The target is Killer protein from Alphaproteobacteria.

Target sequence: MIKSFRDKRTAALAEGTAPKGVSTDIARRAVVKLFLIDTATRIEDLRVPPGNELEKLKGDRAGQHSIRVNRQWRICFVWRDGDAYETELVDYHS

Starting nanobody, numbered sequentially along the chain: QVQLQESGGGLVQAGGSLRLSCAASGRTSRIASMGWFRQAPGKEREFVATVILRFGVIVYADFVKGRFTLSRDNAKNMVYLQMNSLKPEDTAVYYCGAKGPSPSGEYRPGKYYWGQGTQVTVSS

A model of the two together, with the target as the first chain:
């Protein structure tokens, strides 16, 4: 389950509000990914669908995982004991 | 502050169909999502299907694809689950679940509200 969000825009997205600077199309994709995180009980659940491209992060985000929304956007989170913390919609600029 | 009432469960032969209904009442204007979960004996409650109301996006669990269809009637605060091609493995108590808003001033998810559940039994 998601237990916390990192910022206001991700919390608003989870309630069905597209954040400023995020198209409605991207917001629709992102909210589906948030729901997948919220319903997962093990981190391995998030390897499906494979388009999630589940990744354990390094460097400044060490201790986090991410799943893909599209080429530009990912959702990052800390996974601990079956729950997600500090859940954040992140612009990867790729 | 949100009440959920399920109906439509029952006993059906494998390959059969059932239609579940869920009515929401109370403070329904702030519901973020509404949908279905199920719990078989000795298993944890698992997600089946939901609609994310403000986006109109429907999400299905992977095991459901092609067999169950979620629909809604916003005017009546209802969601429906049409279950086709039922298998004995679909036997469970089906719960309507709704997620409320995040608490004001906090970056935490809203809580779930649950109905009492409706039994679905699929005989071979």
């Amino acid at each position: 389950m998601i237990k916390s969000f990192r910022d206001k825009r991700t919390a608003a997205l989870a309630e069905g509000t597209a954040p400023k600077g995020v198209s409605t199309d991207i917001a629709r994709r992102a909210v589906v990914k948030l729901f997948l995180i919220d319903t997962a009980t093990r981190i391995e659940d998030l390897r499906v669908p494979p388009g999630n491209e589940l990744e354990k992060l390094k460097g400044d985000r060490a201790g986090q995982h991410s799943i893909r929304v599209n080429r530009q956007w990912r959702i990052c989170f800390v996974w601990r004991d079956g729950d997600a913390y500090e859940t954040e919609l992140v612009d990867y600029h790729s | 502050q949100v009440q959920l009432q399920e109906s439509g469960g029952g006993l059906v032969q494998a390959g059969g169909s059932l239609r579940l209904s869920c009515a929401a009442s109370g403070r329904t204007s702030r519901i973020a999502s509404m949908g279905w979960f199920r719990q078989a004996p000795g298993k944890e409650r698992e997600f089946v299907a939901t609609v994310i109301l403000r986006f109109g996006v429907i999400v299905y669990a992977d095991f459901v694809k092609g067999r169950f269809t979620l629909s809604r009637d916003n005017a009546k605060n209802m969601v429906y689950l049409q279950m086709n091609s039922l298998k004995p493995e679909d036997t469970a108590v089906y719960y309507c679940g709704a997620k409320g808003p995040s608490p004001s001033g906090e970056y935490r998810p809203g809580k779930y509200y649950w109905g009492q559940g409706t039994q679905v039994t699929v005989s071979s």

All structures and outcomes here are computed predictions, not measurements.

In the first round, predicted binding after Arg54Tyr/Gly56Ala is about the same. In the binder's CDR2, Tyr54 keeps the arginine's contact with target Gly16 and extends to Thr17 and Ala18. Gly56 only grazes target Arg28, and Ala56 finds no steady partner, while binder Pro109 loses target Ile2. The added surface brings no net benefit, and the starting design remains the incumbent.

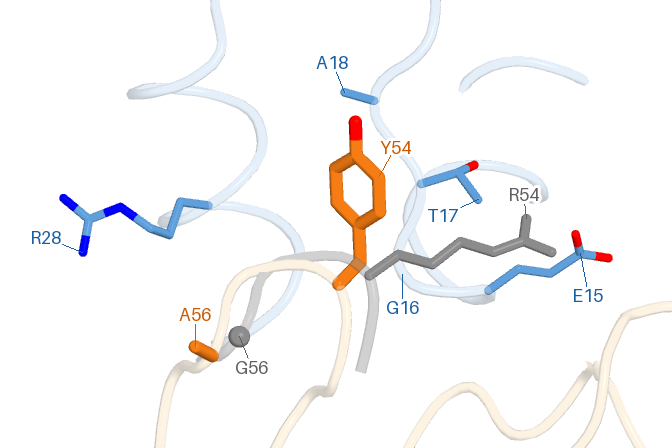
Arg54Tyr/Gly56Ala, with old side chains gray, new ones orange and target residues, including Gly16, Thr17, Ala18 and Arg28, blue. The close-ups each come from a single predicted structure, whose polar contacts are dashed; the text goes by what most predictions agree on, which may be fewer bonds.

Once Ile52Leu is made, the binder is expected to grip the target more tightly than the incumbent does. Isoleucine at this CDR2 position touches only target Val31, whereas leucine reaches Val31, Val32 and Phe35, a hydrophobic patch on one helix. The two side chains are isomers, so the gain probably comes from shape: branching farther from the backbone lets leucine cover more of the patch. This variant becomes the incumbent.

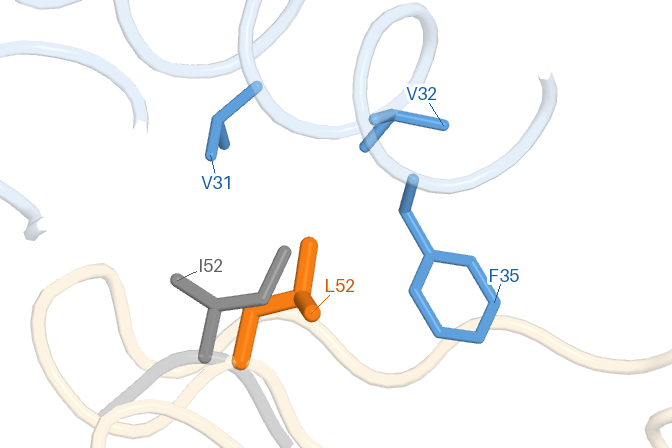
Ile52Leu with target Val31, Val32 and Phe35.

Due to Val57Phe, the modelled interaction is severely undermined. Both valine and phenylalanine lie against target Arg28, so the contacts do not explain the loss. This part of CDR2 may accommodate a bulky ring poorly. Val57 stays.

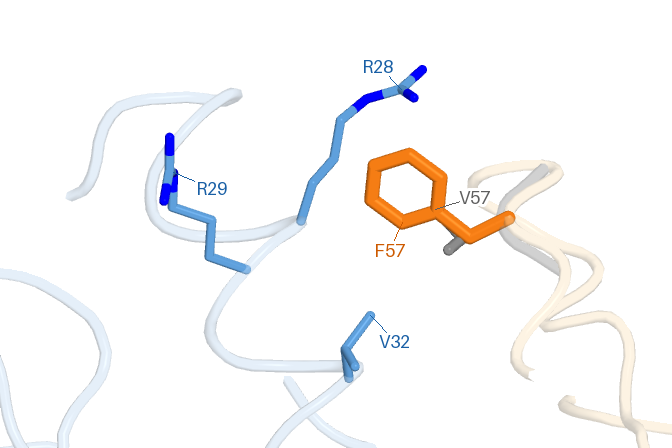
Val57Phe with target Arg28, Arg29 and Val32.

With Phe55Gly/Tyr107Asn introduced, the predicted affinity falls. Binder Phe55 rests on target Leu13, Gly16, Ala27, Arg28 and Val31, with a backbone hydrogen bond to Arg28, and glycine holds none of these steadily. In CDR3, Asn107 retains the tyrosine's backbone-to-backbone hydrogen bond with target Phe5 and its packing on Phe5, Asp7 and Lys8, losing only Arg6. The binder shifts, and its Leu52 and Arg54 lose target Val32 and Gly16. Stripping away the Phe55 side chain is the likelier cause, though the pair is not separated. Neither mutation is kept.

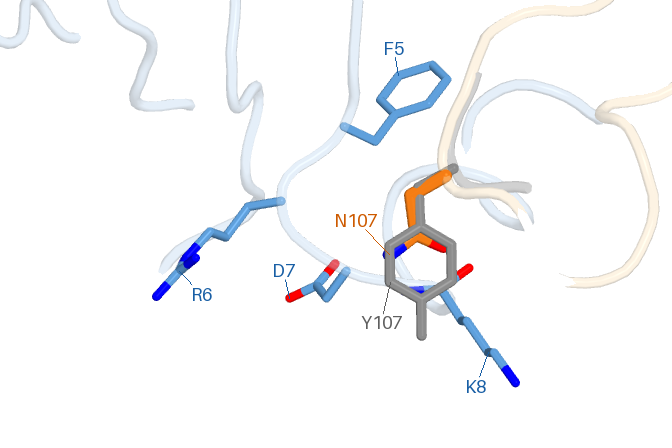
Tyr107Asn with target Phe5, Arg6, Asp7 and Lys8.

One would expect the Arg30Leu/Arg108Leu/Pro109Leu/Tyr112His variant to bind more weakly than the incumbent. Binder position 30, in CDR1, has little contact either way. In CDR3, Leu108 turns a marginal position into one that packs on target Phe5, Ala14, Leu34 and Asp38. However, Leu109 keeps only Ile2 and Lys3 of the proline's target partners, dropping Phe5, and His112 loses the tyrosine's contact with target Met1 and hydrogen bond to Asp38. The pose moves, breaking the backbone hydrogen bonds from binder Ser102 to target Glu15 and from binder Tyr107 to target Phe5. The new packing apparently cannot repay these losses, and the incumbent stands.

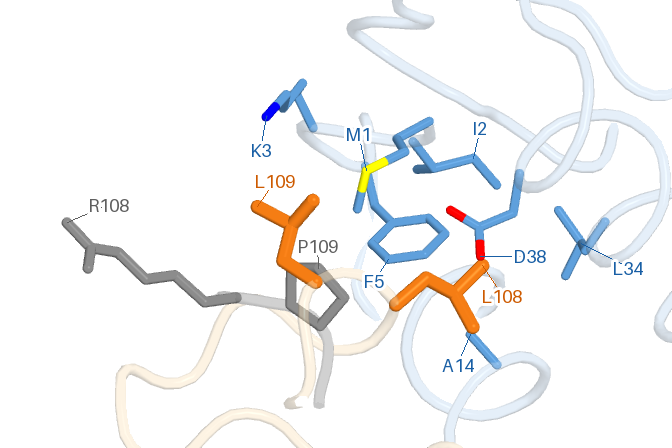
Pro109Leu and Arg108Leu with target Ile2, Lys3, Phe5, Ala14, Leu34 and Asp38, the old binder laid onto the new pose.

Arg54Ser/Lys99Tyr/Arg108Gln/Tyr112Phe is predicted to reduce affinity sharply. Ser54 still touches target Gly16, and Gln108 has no steady partner. Binder Lys99 forms a salt bridge with target Asp38, which the uncharged tyrosine exchanges for packing on Phe5, Ala14 and Glu15. Phe112 leaves target Met1 for Ile2, Leu34, Phe35 and Asp38. As the binder repositions, its Phe47 and Thr50 both come off target Phe35. Losing the charge pair plausibly contributes, but no single mutation can be blamed. The set is discarded.

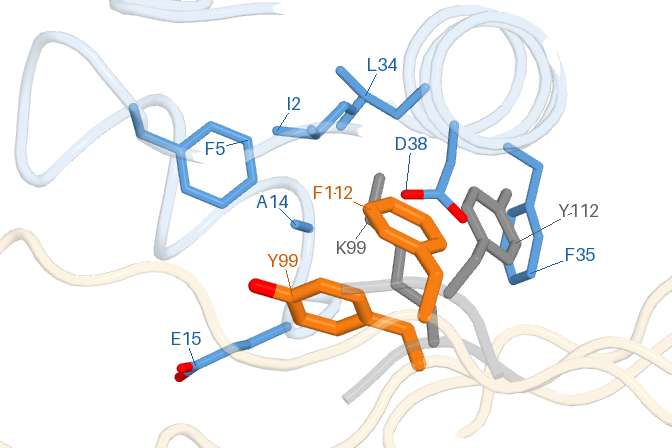
Tyr112Phe and Lys99Tyr with target Ile2, Phe5, Glu15, Phe35 and Asp38, the old binder laid onto the new pose.

Predicted binding after Pro109Gln/Tyr112Phe is weaker. Gln109 gives up the proline's packing on target Ile2, Lys3 and Phe5, while Phe112 loses target Met1 and, lacking a hydroxyl, merely brushes Asp38. Binder Phe47 and Val59 also lose target Thr39 and Phe35, respectively. Together the mutations seem to loosen CDR3 from the target's N-terminal segment, and neither is retained.

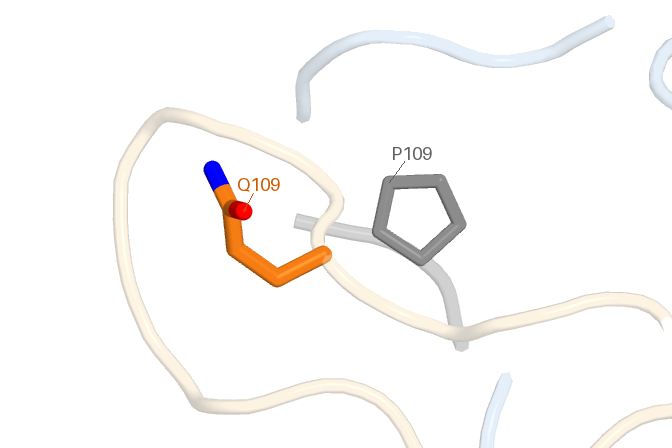
Pro109Gln, with the old binder laid onto the new pose and no target residue near enough to draw.

Once Leu52Pro/Phe55Ile/Lys99Asn/Arg108Asn is made, the binder is expected to grip far more loosely. No reliable bound arrangement emerges, so new contacts cannot be read. Proline replaces the leucine covering target Val31, Val32 and Phe35 and may distort CDR2, while Asn99 lacks the charge to pair with target Asp38. Either could matter, and the roles of Ile55 and Asn108 are unresolved. The incumbent is unchanged.

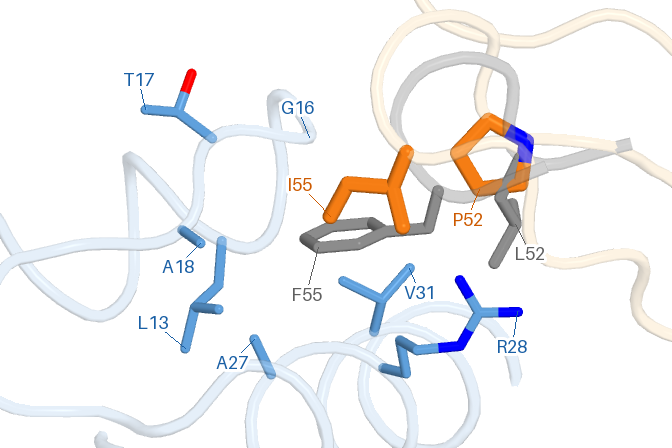
Phe55Ile and Leu52Pro with target Leu13, Gly16, Ala27, Arg28 and Val31.

Due to Phe55Leu/Tyr107Ile, the predicted interaction is undermined. Leu55 keeps target Gly16, Arg28 and Val31 and the backbone hydrogen bond, but misses Leu13 and Ala27. Ile107 preserves the backbone pairing with target Phe5 and loses only Arg6. Binder Leu52 also slips off target Val32, and Pro109 off Ile2. These modest changes do not single out a cause, and both mutations are dropped.

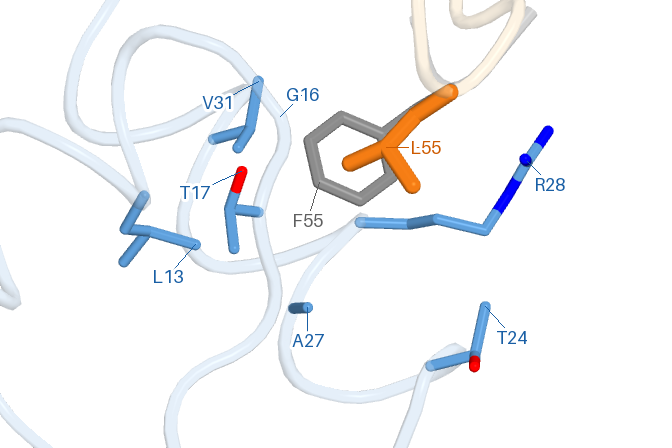
Phe55Leu with target Leu13, Gly16, Ala27, Arg28 and Val31.

With Leu52Pro/Val57Arg/Ser102Tyr/Tyr107Arg introduced, the computed affinity falls steeply, and the binder's placement becomes uncertain. Proline again displaces Leu52, and tyrosine replaces a serine that hydrogen-bonds to target Glu15. The new arginines occupy positions that face target Arg28 and Lys8, where like charges could repel. These are possibilities only, and nothing is carried forward.

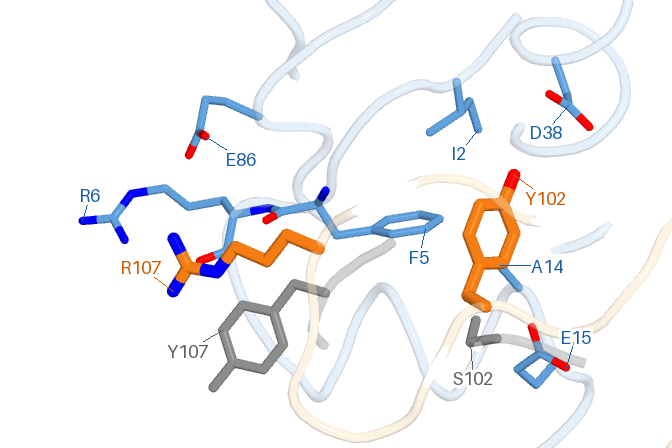
Tyr107Arg and Ser102Tyr with target Phe5, Arg6, Ala14, Glu15 and Asp38.

One would expect the Phe55Ala variant to bind more weakly than the incumbent. Alanine keeps the backbone hydrogen bond to target Arg28 but loses all the ring's packing, from Leu13 and Gly16 to Ala27, Arg28 and Val31. Because this mutation comes alone, it suggests that the position needs more hydrophobic bulk than a methyl group offers. Phe55 stays.

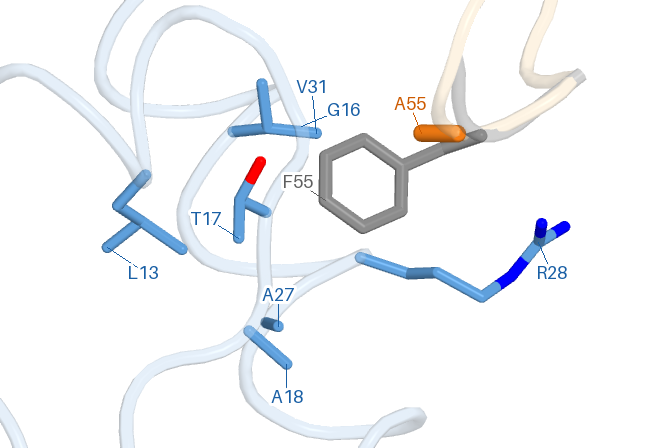
Phe55Ala with target Leu13, Gly16, Ala27, Arg28 and Val31.

Val59Asn/Tyr107Val is predicted to reduce affinity greatly, leaving no dependable model of the complex. Binder Val59, in CDR2, sits on target Val32 and Phe35, where a polar amide would give up water without finding an obvious hydrogen-bond partner. Since position 107 keeps its backbone pairing as asparagine or isoleucine, Asn59 is the stronger suspect, though it is not tested alone. The pair is rejected.

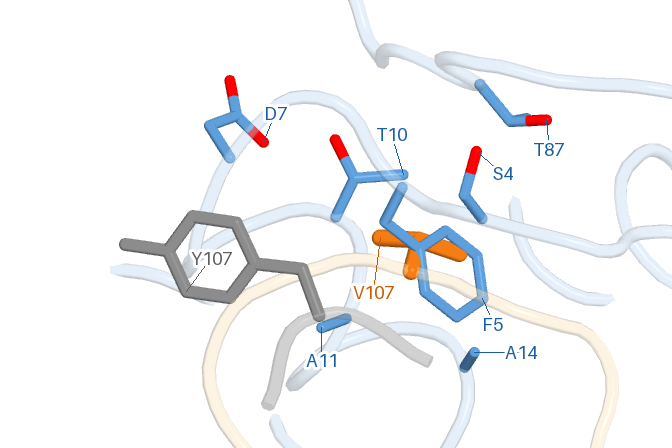
Tyr107Val with target Ser4, Phe5, Asp7 and Ala11, the variant laid onto the earlier design's pose.

Predicted binding after Thr50Met/Phe55Glu/Val57Asp/Pro109Ser is much weaker, and the binder finds no convincing placement. All four original residues pack against the target: Thr50 on Phe35, Phe55 around Val31, Val57 on Arg28 and Pro109 on the N-terminal segment. Acidic side chains might seem suited to target Arg28, but burying charge beside a hydrophobic patch is costly, which may be part of the explanation. The incumbent remains.

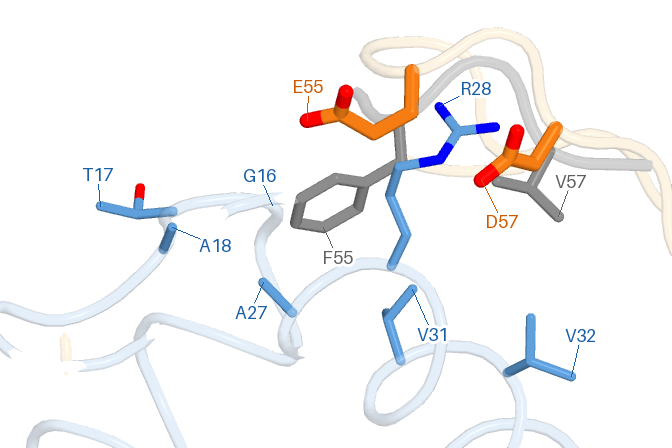
Phe55Glu and Val57Asp with target Ala27, Arg28, Val31 and Val32, the variant laid onto the earlier design's pose.

Once Ser102Arg/Tyr107Thr is made, the binder is expected to grip more tightly than the incumbent does. Arg102 keeps the serine's backbone hydrogen bond to target Glu15, forms a salt bridge with that residue and lays its long side chain on Ala11 and Ala12. Thr107 retains the backbone pairing with target Phe5 and the packing on Phe5, Asp7 and Lys8, giving up Arg6. Binder Ala32 gains target Glu15, while Pro109 loses Ile2. The arginine's charge and reach offer a plausible explanation, but the credit belongs to the pair, and both enter the new incumbent.

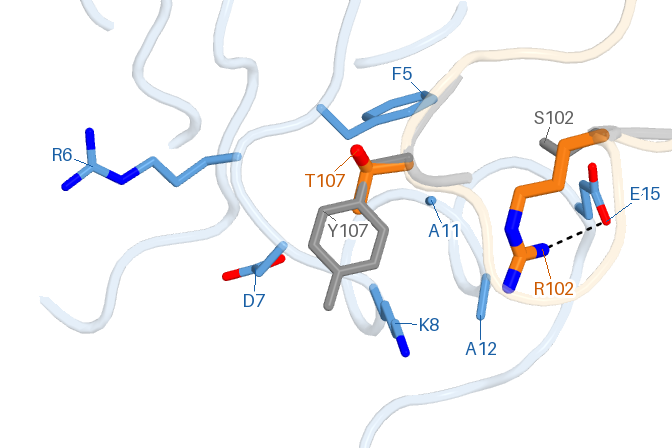
Tyr107Thr and Ser102Arg with target Phe5, Asp7, Lys8, Ala11, Ala12 and Glu15.

Due to Gly100Tyr/Arg102Gly/Gly105Trp/Gly110Asp, the predicted interaction is badly undermined, with no trustworthy bound structure. Arg102 can no longer pair with target Glu15, and three CDR3 glycines that only skim target Glu15 or Lys8 acquire side chains. Glycine permits turns that other residues resist, so the loop may lose its shape as well as a charge pair. None of these mutations is kept.

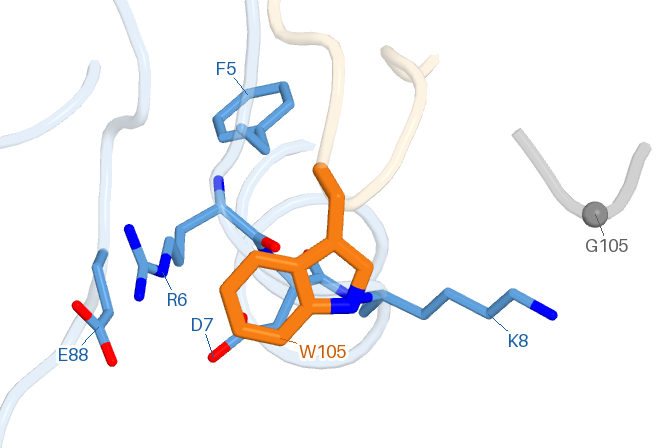
Gly105Trp with target Phe5, Arg6, Asp7 and Lys8, the variant laid onto the earlier design's pose.

With Phe55Ile introduced, the predicted affinity holds about steady. Isoleucine loses target Leu13, Gly16 and Ala27 but still packs on Arg28 and Val31, and makes a backbone hydrogen bond to Arg28. Binder Arg54 gains target Glu15 as Val57 leaves Arg28. Set beside the alanine result, this suggests that hydrophobic bulk matters here more than aromaticity. With no clear gain, the incumbent keeps Phe55.

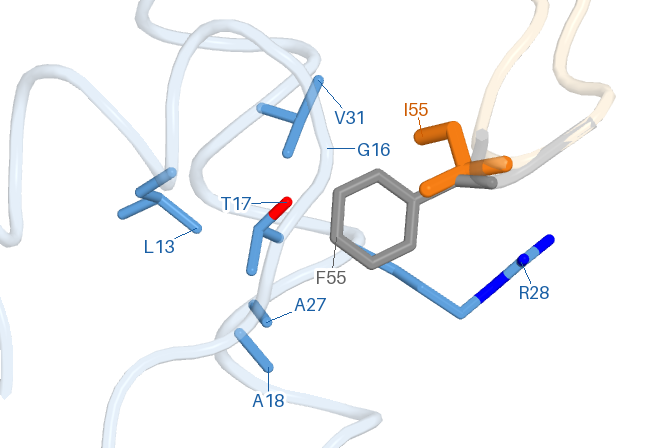
Phe55Ile with target Leu13, Gly16, Ala27, Arg28 and Val31.

One would expect the Met34Leu/Arg54Lys/Val57Thr/Tyr112Trp variant to bind more tightly than the incumbent. Binder position 34, in CDR1, has no steady target contact before or after. Lys54 stays on target Gly16, Thr57 eases away from Arg28 and Val32, and binder Phe55 loses target Leu13. Trp112 gives up the hydrogen bond to target Asp38 but packs across Met1, Asp38 and Thr39. Its broader ring is the most visible gain, although its contribution is not isolated. All four pass into the new incumbent.

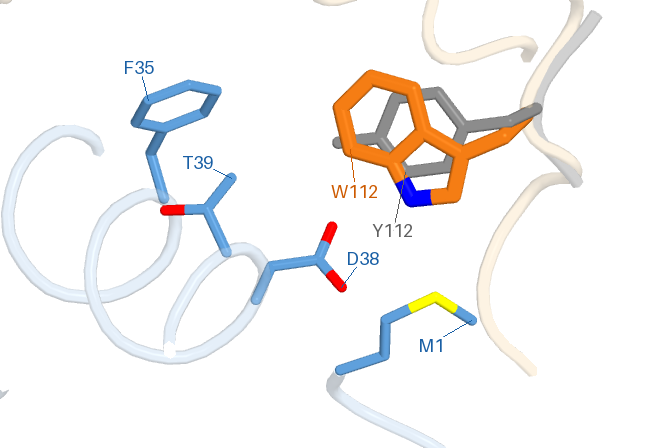
Tyr112Trp with target Met1, Phe35, Asp38 and Thr39.

Thr50Trp is predicted to reduce affinity severely. Tryptophan keeps the threonine's contact with target Phe35 and adds Val31, and binder Lys54 gains a hydrogen bond to target Thr17. Yet binder Leu52 loses target Val32 and Phe35, and Trp112 loses Met1. The large ring probably crowds a patch that its neighbors already fill well. Thr50 stays.

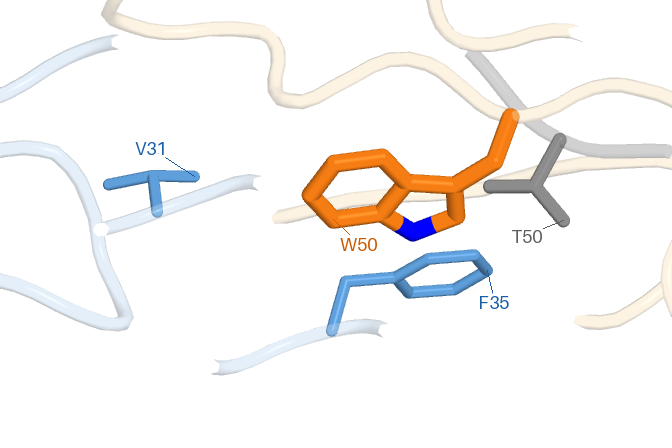
Thr50Trp with target Val31 and Phe35.

The best design is therefore the incumbent carrying Met34Leu/Ile52Leu/Arg54Lys/Val57Thr/Ser102Arg/Tyr107Thr/Tyr112Trp. Its interface is modelled with confidence, and it is predicted to bind far more strongly than the starting nanobody.

Final sequence: QVQLQESGGGLVQAGGSLRLSCAASGRTSRIASLGWFRQAPGKEREFVATVLLKFGTIVYADFVKGRFTLSRDNAKNMVYLQMNSLKPEDTAVYYCGAKGPRPSGETRPGKWYWGQGTQVTVSS

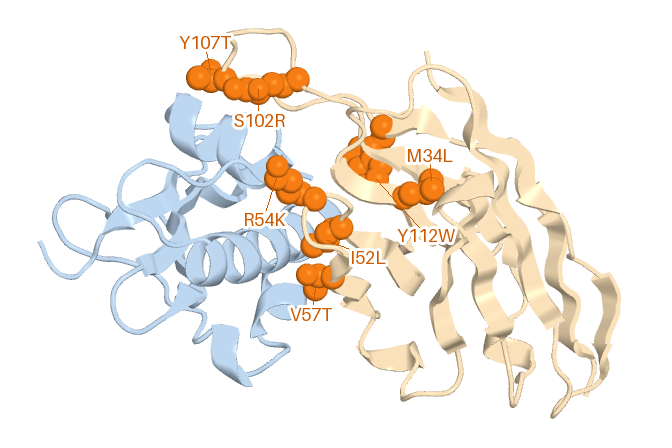
The final complex, with the target pale blue, the binder pale orange and side chains that differ from the start as orange spheres.

The predictions favor a closely fitted, largely hydrophobic surface against the target helix bearing Arg28, Val31, Val32, Phe35 and Thr39. On the binder, that means leucine at 52, phenylalanine or isoleucine at 55, and compact residues at 50 and 57, supported by Val59 and framework Phe37 and Phe47.

Along CDR3, they favor Lys99 opposite target Asp38 and Arg102 across target Ala11, Ala12 and Glu15, although the Glu15 salt bridge does not persist in the final model. Binder position 107 pairs with target Phe5 through its backbone, and a small threonine suffices. Pro109 rests on target Lys3, and a broad aromatic residue at 112 spans target Met1, Asp38 and Thr39.

They disfavor large rings at binder positions 50 and 57 and a very small residue at 55. Less certainly, since these mutations come in groups, they argue against proline at 52, polar or charged residues at 55 and 59, and replacing Lys99, Pro109 or the CDR3 glycines. Added contacts appear to help only when the surrounding fit survives.